# Side-chain swaps in an antibody Fv designed against a Bacillales DUF2922 domain-containing protein

Target sequence: MNKTLELVFITEEGKNASLTVDNPLEPVDPAAVQAAMQVVIDENLFISPSGALTGIKSARVVSRGVEAVELGV

Starting Fv: VH: QVQLQESGPGLVKPSQTLSLTCSFSGFSKTVSEINSGWIRQPSGKGLEWLAHILRNDKERYNPSLKSRLTISKDTSKNQVSLKITSVTAADTAVYFCAREPTEKNPEGSWGQGTLVTVSS VL: DIQMTQSTSSLSASVGDRVTITCRASQSIFFLLNWYQQKPGKAVKLLIYWATNLQSGVPSRFSGSGSGTDYTLTISSLQQEDFATYFCQQISSGTRTFGQGTKLEIK

Predicted structure:
């Protein structure tokens, strides 16, 4: 099952900017995620079209499951 | 067309201050809009991060070298500079400037590097 | 500061091989790691940022994976132009520490 960690930030213009991390370490440690997001902000590691990141909004793990439907020959 | 170009003295005597300048050209974002900094590589060795200056003018230094390093930027010339005081032979290296990757547009760029030799 | 270890300094491989290069951090860096490629006579190139994200213009045969302290760069089918030295870099602590590098050579 493929999982992504979606990180949502607030920008200088007050808009959302989202970034993803594929195949995150599980279980996801909320404190580690929050600390990492703060580093992204403090070090200006990503600058969106709507300005630098200024705040943390949310984070979530998104999972995609596929169940095959068996068809006749 | 886009370019980072290092400029430095080539040869420096021990105990002197090494001064390096990096000029940006052809980029849509200037030195005031991105993070940038300096990395060096002694001959036959790995990469050693020296310093970065952030978009908001905050400075970050390699802790083992911090007392000898000063990074600055000049927005009017679109340049970032590094000074290293009290140089020794251990400071002989190729010095690279770099823009830190901050967007999905192609901005994580390094210069070709400039060799600085500290003669003993 | 965070130390980055690339335990393999040199690796020999043939065109078409799957190659994996590893990097270990002295403490958890979560996802805050970049991979770079250095070729003689060429500028250093960013390949992977934030552990898994492919930089624009980098061929899809390159991929990054890992978590916590252990990270890998994979080249799924090695090409002639991929012979180079590869460095990891942590960006987790307000510093930007590099691993020692892994030189990938033609067998």
């Amino acid at each position: 099952m493929n999982k992504t960690l979606e990180l949502v930030f607030i920008t200088e213009e007050g808009k959302n900017a989202s970034l993803t991390v594929d195949n995150p370490l599980e279980p996801v440690d909320p404190a580690a995620v929050q600390a990492a997001m703060q580093v992204v902000i403090d070090e200006n590691l990503f600058i969106s079209p709507s300005g630098a990141l200024t705040g943390i909004k949310s984070a979530r793990v998104v999972s995609r499951g596929v169940e095959a439907v068996e068809l006749g020959v | 067309q886009v370019q980072l170009q290092e400029s430095g003295p080539g040869l420096v005597k021990p105990s002197q201050t090494l001064s390096l300048t990096c000029s940006f050209s052809g980029f849509s974002k200037t030195v005031s809009e991105i993070n940038s900094g300096w990395i060096r590589q002694p001959s036959g060795k790995g990469l050693e991060w020296l310093a970065h200056i952030l978009r908001n003018d905050k400075e970050r230094y390699n802790p083992s070298l911090k007392s000898r390093l000063t990074i600055s930027k000049d927005t009017s010339k679109n340049q970032v500079s590094l000074k290293i005081t009290s140089v020794t032979a251990a400071d002989t290296a190729v010095y690279f400037c770099a823009r830190e990757p901050t967007e999905k547009n192609p901005e994580g760029s390094w210069g070709q590097g400039t060799l600085v030799t500290v003669s003993s | 500061d965070i130390q980055m270890t690339q335990s393999t300094s040199s690796l020999s491989a043939s065109v078409g091989d799957r190659v994996t290069i590893t990097c270990r951090a002295s403490q958890s860096i979560f996802f805050l790691l970049n991979w770079y490629q250095q070729k003689p006579g060429k500028a250093v190139k960013l390949l992977i940022y934030w552990a898994t994200n492919l930089q624009s213009g980098v061929p899809s045969r390159f991929s990054g994976s890992g978590s916590g302290t252990d990270y890998t760069l994979t080249i799924s089918s090695l090409q002639q132009e991929d012979f180079a030295t590869y460095f990891c870099q942590q960006i987790s602590s307000g510093t930007r520490t590099f691993g020692q590098g892994t030189k990938l050579e033609i067998k």

The site combines a hydrophobic surface, formed by target strand residues such as Leu5, Leu7 and Val21 and helix residues Val33, Ala36 and Val40, with the helix's acidic end (Asp42, Glu43) and the following loop (Asn44 to Ile47). The light chain covers the hydrophobic surface, and both chains reach the helix end and loop. Numbering is sequential along each chain.

All structures and changes in binding are computed predictions, untested by experiment. Each candidate makes one swap in the running best, initially the starting Fv, and is compared with it. Swaps are carried forward only where stated.

## 1. Light F31M

Light F31M is predicted to be harmless. Phenylalanine lies against target Leu7, Val21, Ala36 and Val40, whereas methionine keeps Val21 and turns toward Pro24 and Leu25. One set of hydrophobic contacts seems to compensate for the other.

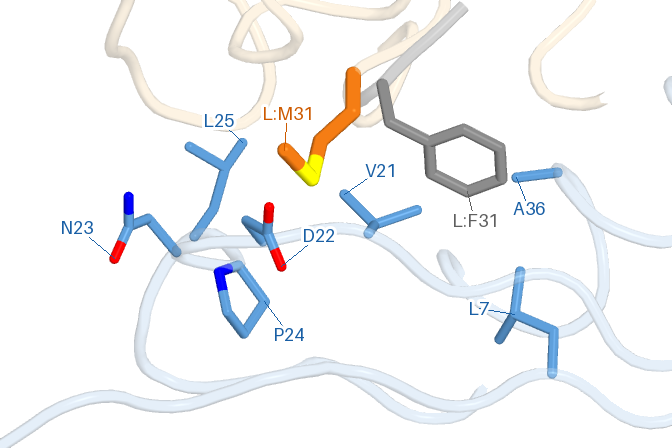
Light F31M, with the old side chain gray, the new one orange, and target residues including Leu7, Val21 and Leu25 blue. Each close-up shows one of several predicted models, with close polar atoms joined by dashes; the description keeps to bonds found in a majority of the models.

## 2. Heavy L54I

Predicted affinity holds steady with heavy L54I. Both isomers rest against target Glu43, suggesting that this contact tolerates a change in branching.

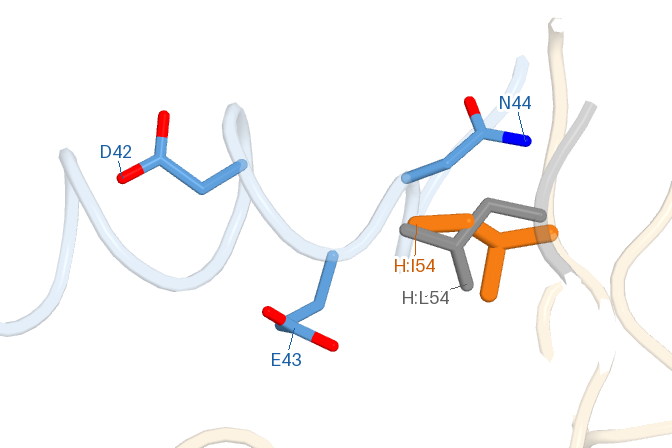
Heavy L54I beside target Asp42, Glu43 and Asn44.

## 3. Heavy E100Y

With heavy E100Y, the modelled interface deteriorates. Glutamate sits against target Leu45, but tyrosine finds no stable partner, and heavy Lys104 loses target Phe46. The bulky ring may displace part of CDR-H3.

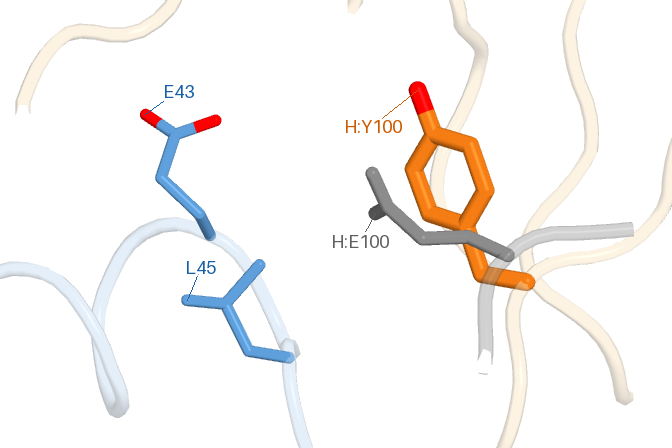
Heavy E100Y with target Glu43 and Leu45.

## 4. Heavy T102N

Heavy T102N leaves predicted binding about the same. Threonine packs against target Leu45 and Ile47, while the more polar asparagine only grazes them and Phe46. Close packing here appears dispensable.

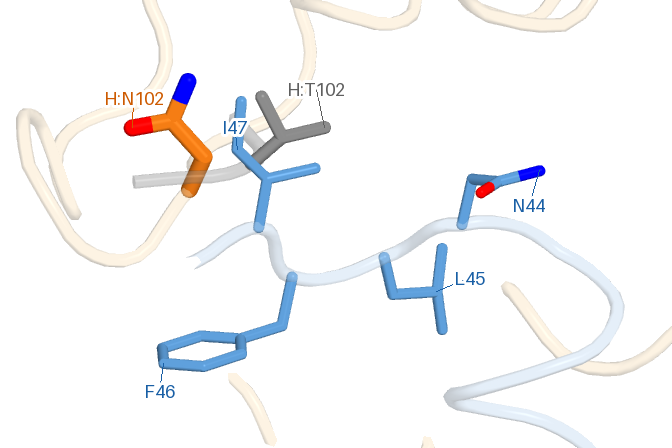
Heavy T102N beside target Asn44 to Ile47.

## 5. Heavy N35D

Predicted affinity falls sharply with heavy N35D. Asparagine hydrogen-bonds to the backbone of target Glu43 and Asn44; with aspartate, the Fv cannot be placed reliably. A likely cause is that aspartate cannot donate hydrogen bonds to backbone carbonyls and brings negative charge near Glu43.

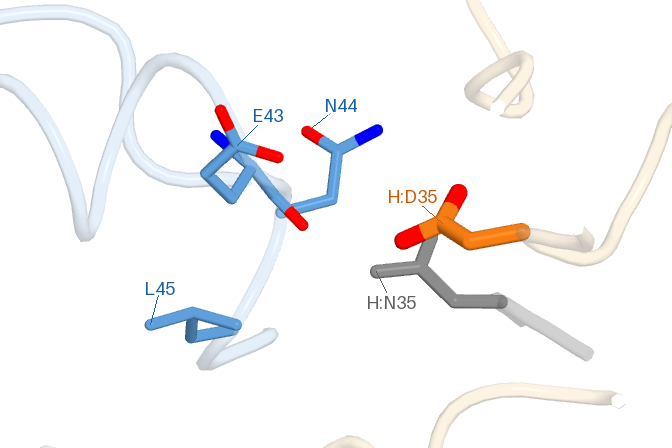
Heavy N35D with target Glu43, Asn44 and Leu45.

## 6. Heavy L54R

Heavy L54R is predicted to be very harmful. Leucine rests on target Glu43, and the arginine variant has no dependable binding geometry. Although its charge complements Glu43, heavy Arg60 and light Arg96 already pair with that residue, so another arginine may crowd or repel them.

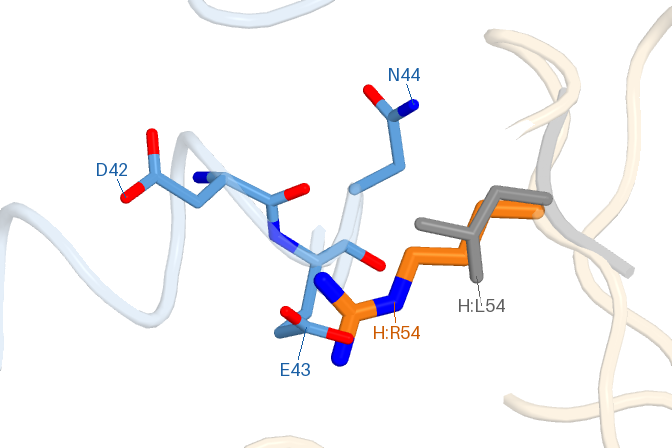
Heavy L54R, overlaid on the earlier design's pose, with target Asp42, Glu43 and Asn44.

## 7. Light N53S

The light N53S candidate is predicted to bind better and becomes the running best. In CDR-L2, asparagine only brushes target Thr20, and serine makes no lasting contact. The contacts do not explain the gain.

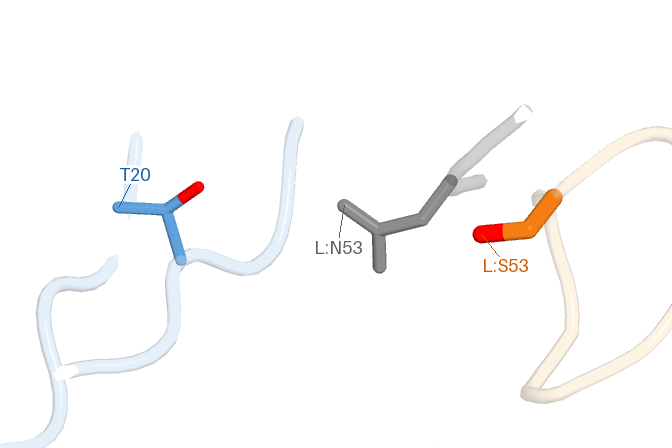
Light N53S near target Thr20.

## 8. Heavy R60H

Heavy R60H lowers predicted affinity. Arginine forms a salt bridge with target Glu43 and a hydrogen bond to the Asp42 backbone. Histidine touches and hydrogen-bonds to Glu43 but keeps neither of those interactions, probably because it is shorter and mostly neutral.

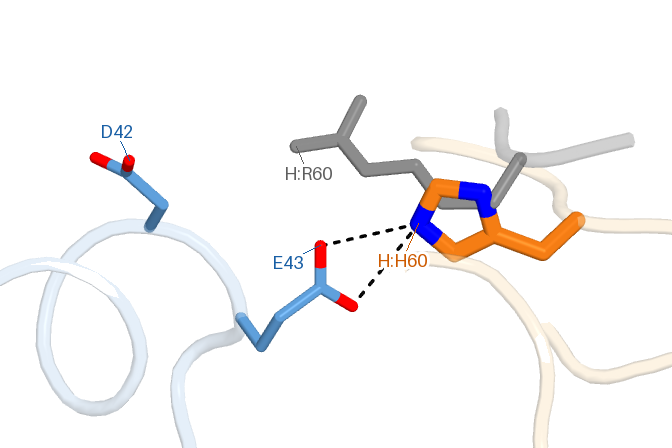
Heavy R60H with target Asp42 and Glu43.

## 9. Light R96L

The modelled interface deteriorates severely with light R96L. The swap removes a CDR-L3 salt bridge to target Glu43, and no trustworthy arrangement of the complex emerges. Leucine presumably leaves the carboxylate poorly compensated in nonpolar surroundings.

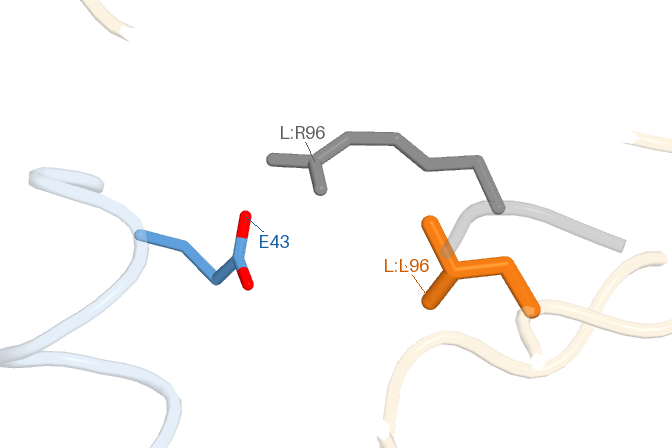
Light R96L near target Glu43.

## 10. Light R96Q

The Fv carrying light R96Q is predicted to bind worse. Glutamine gives up the salt bridge to target Glu43 without a persistent contact in its place, and heavy Thr102 loses target Leu45. The penalty is smaller than with leucine, suggesting that polarity only partly substitutes for charge.

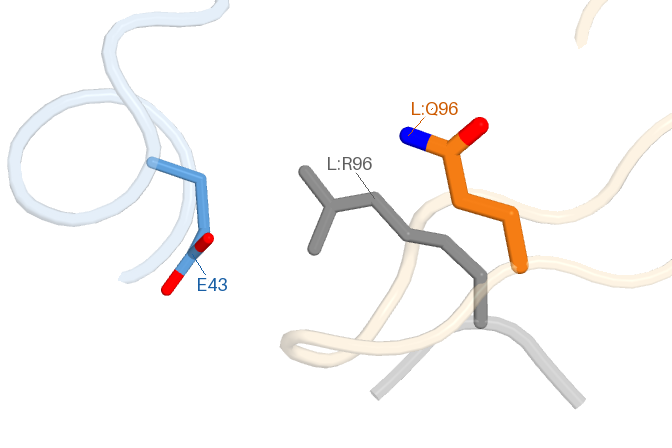
Light R96Q with target Glu43.

## 11. Heavy N56Y

Heavy N56Y is predicted to be neutral. Asparagine skims target Asn44, whereas tyrosine hydrogen-bonds to target Glu12 and leans on Ala52. Heavy Arg55 meanwhile loses target Ile47, which may offset the additions.

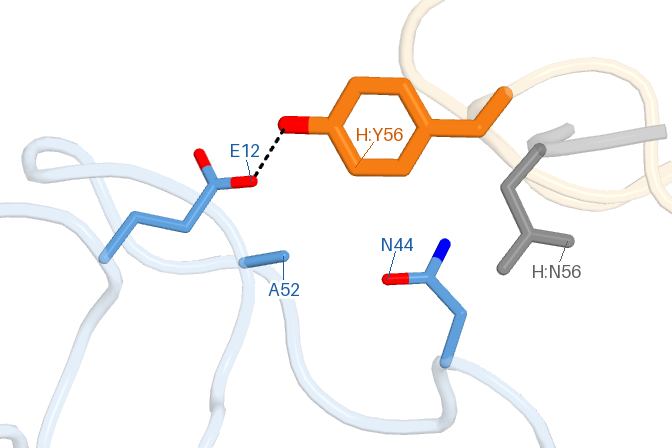
Heavy N56Y among target Glu12, Asn44 and Ala52.

## 12. Heavy K104D

Predicted affinity rises with heavy K104D, which joins light Ser53 in the running best. Lysine lies against target Phe46, while aspartate hydrogen-bonds to the Ile47 backbone. A short carboxylate is well suited to accepting a bond from a loop's backbone amide, which plausibly accounts for the gain.

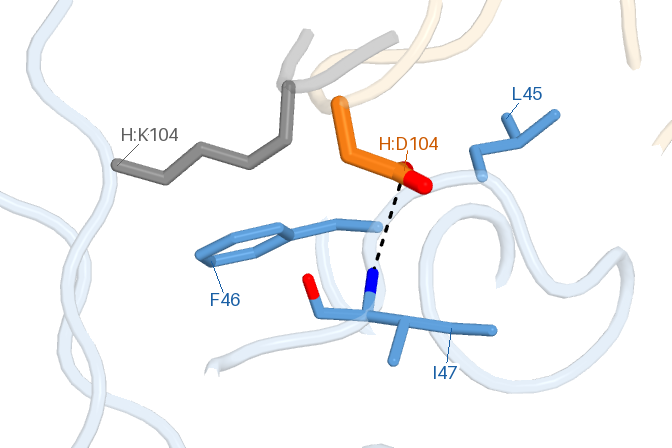
Heavy K104D beside target Leu45, Phe46 and Ile47.

## 13. Heavy L54K

Heavy L54K is predicted to be harmful. Lysine retains leucine's packing against target Glu43 and adds a salt bridge, but heavy Arg60 loses its packing there and light Ser93 its hydrogen bond to target Asp42. As with arginine, a long cation seems to disturb the existing network.

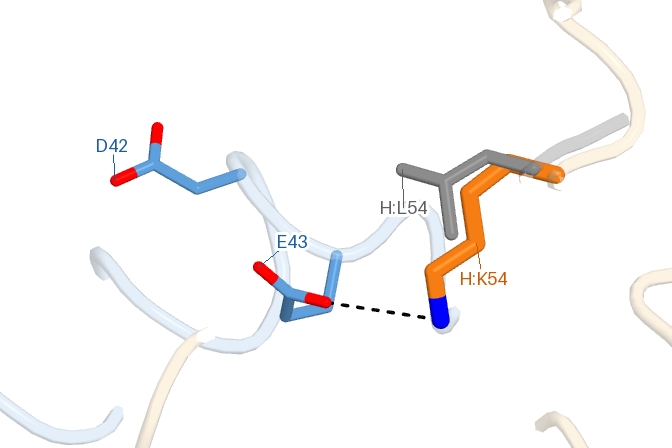
Heavy L54K with target Asp42 and Glu43.

## 14. Heavy R60P

With heavy R60P, the Fv is predicted to bind far worse. Proline keeps none of arginine's contacts with target Asp42 and Glu43. Heavy Glu100 now lies close to the like-charged Glu43, and heavy Asp104 loses its bond to target Ile47. Beyond removing charge, proline may distort the backbone.

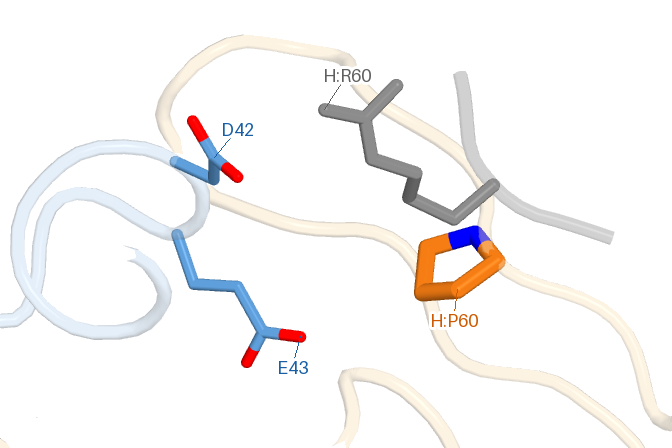
Heavy R60P near target Asp42 and Glu43.

## 15. Heavy R60W

Predicted affinity falls with heavy R60W. Tryptophan still lies against target Glu43 but lacks the salt bridge and the Asp42 backbone bond, and heavy Asp104 again loses its bond to target Ile47. Bulk apparently cannot replace charge, even with a new hydrogen bond from heavy His52 to Glu43.

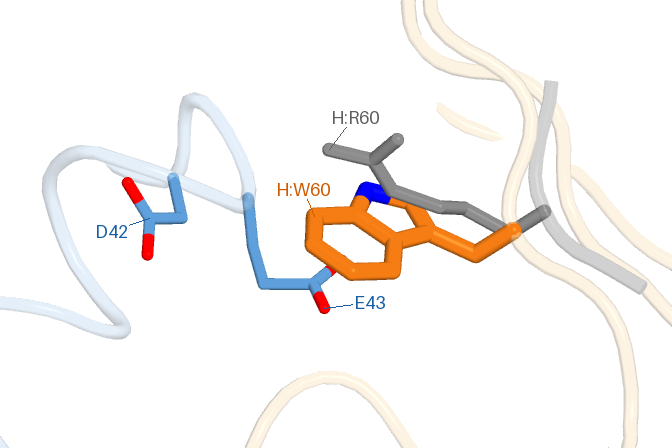
Heavy R60W beside target Asp42 and Glu43.

## 16. Heavy R60K

Heavy R60K is predicted to be harmless, and the running best keeps arginine. Lysine preserves the packing and salt bridge with target Glu43 while dropping the Asp42 backbone bond. Set against histidine, proline and tryptophan, this points to positive charge as the main requirement.

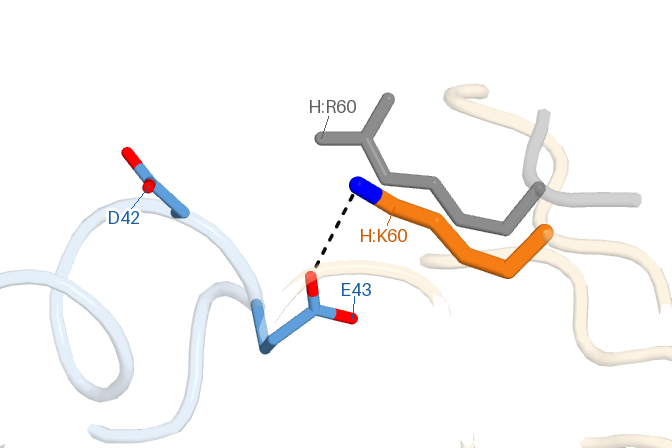
Heavy R60K with target Asp42 and Glu43.

## 17. Light G94K

Light G94K makes little difference to predicted affinity. The glycine backbone hydrogen-bonds to target Glu43, whereas lysine makes only glancing contact, and light Ser93 disengages from target Asp42. The contacts leave unclear why these losses are tolerated.

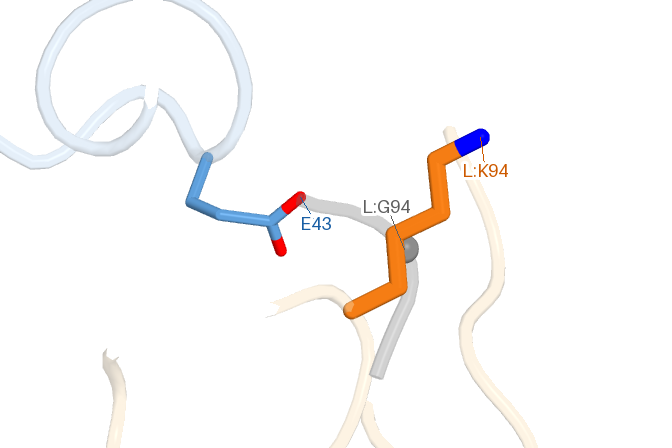
Light G94K near target Glu43.

## 18. Light S53R

The modelled interface improves with light S53R, and the swap is carried forward. Serine has no consistent partner, but arginine hydrogen-bonds to the backbone of target Thr20. Its longer reach to this strand seems to outweigh the lost contact between light Trp50 and target Leu19.

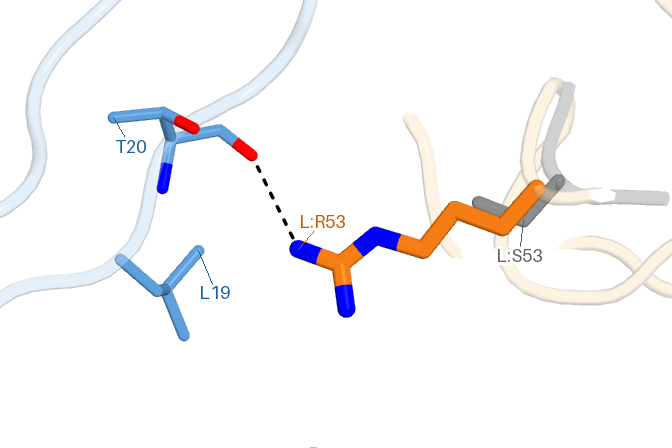
Light S53R beside target Leu19 and Thr20.

## Overall best design

The best design is candidate 18, which carries heavy K104D and light N53R, the latter reached by way of serine. It is predicted to bind far better than the starting Fv, and its interface is modelled with confidence.

Final Fv: VH: QVQLQESGPGLVKPSQTLSLTCSFSGFSKTVSEINSGWIRQPSGKGLEWLAHILRNDKERYNPSLKSRLTISKDTSKNQVSLKITSVTAADTAVYFCAREPTEDNPEGSWGQGTLVTVSS VL: DIQMTQSTSSLSASVGDRVTITCRASQSIFFLLNWYQQKPGKAVKLLIYWATRLQSGVPSRFSGSGSGTDYTLTISSLQQEDFATYFCQQISSGTRTFGQGTKLEIK

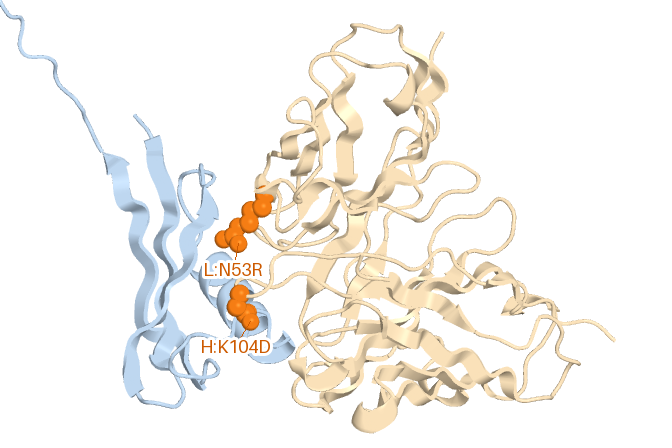
The whole final complex, with the target pale blue, the Fv pale orange, and the side chains from heavy K104D and light N53R as orange spheres.

## What this target wants from a binder

The predictions favor a specific polar network around target Glu43: arginine at light 96, arginine or lysine at heavy 60, and asparagine at heavy 35 to bond with the backbone. Beside them, heavy 54 does best with an aliphatic residue, leucine or isoleucine. They also favor side chains that reach the target backbone elsewhere, namely aspartate at heavy 104 for Ile47 and arginine at light 53 for Thr20.

Light Phe30, Phe31, Leu32 and Trp50 cover the hydrophobic surface and target Leu45 in the model. Of these, only position 31 is varied, and it accepts methionine. Heavy 56, heavy 102 and light 94 each tolerate the one alternative tried.

The predictions argue against removing either positive charge paired with target Glu43, adding another at heavy 54, or placing aspartate at heavy 35, proline at heavy 60 or tyrosine at heavy 100. An added contact, even a salt bridge, need not raise predicted affinity when neighboring interactions are lost.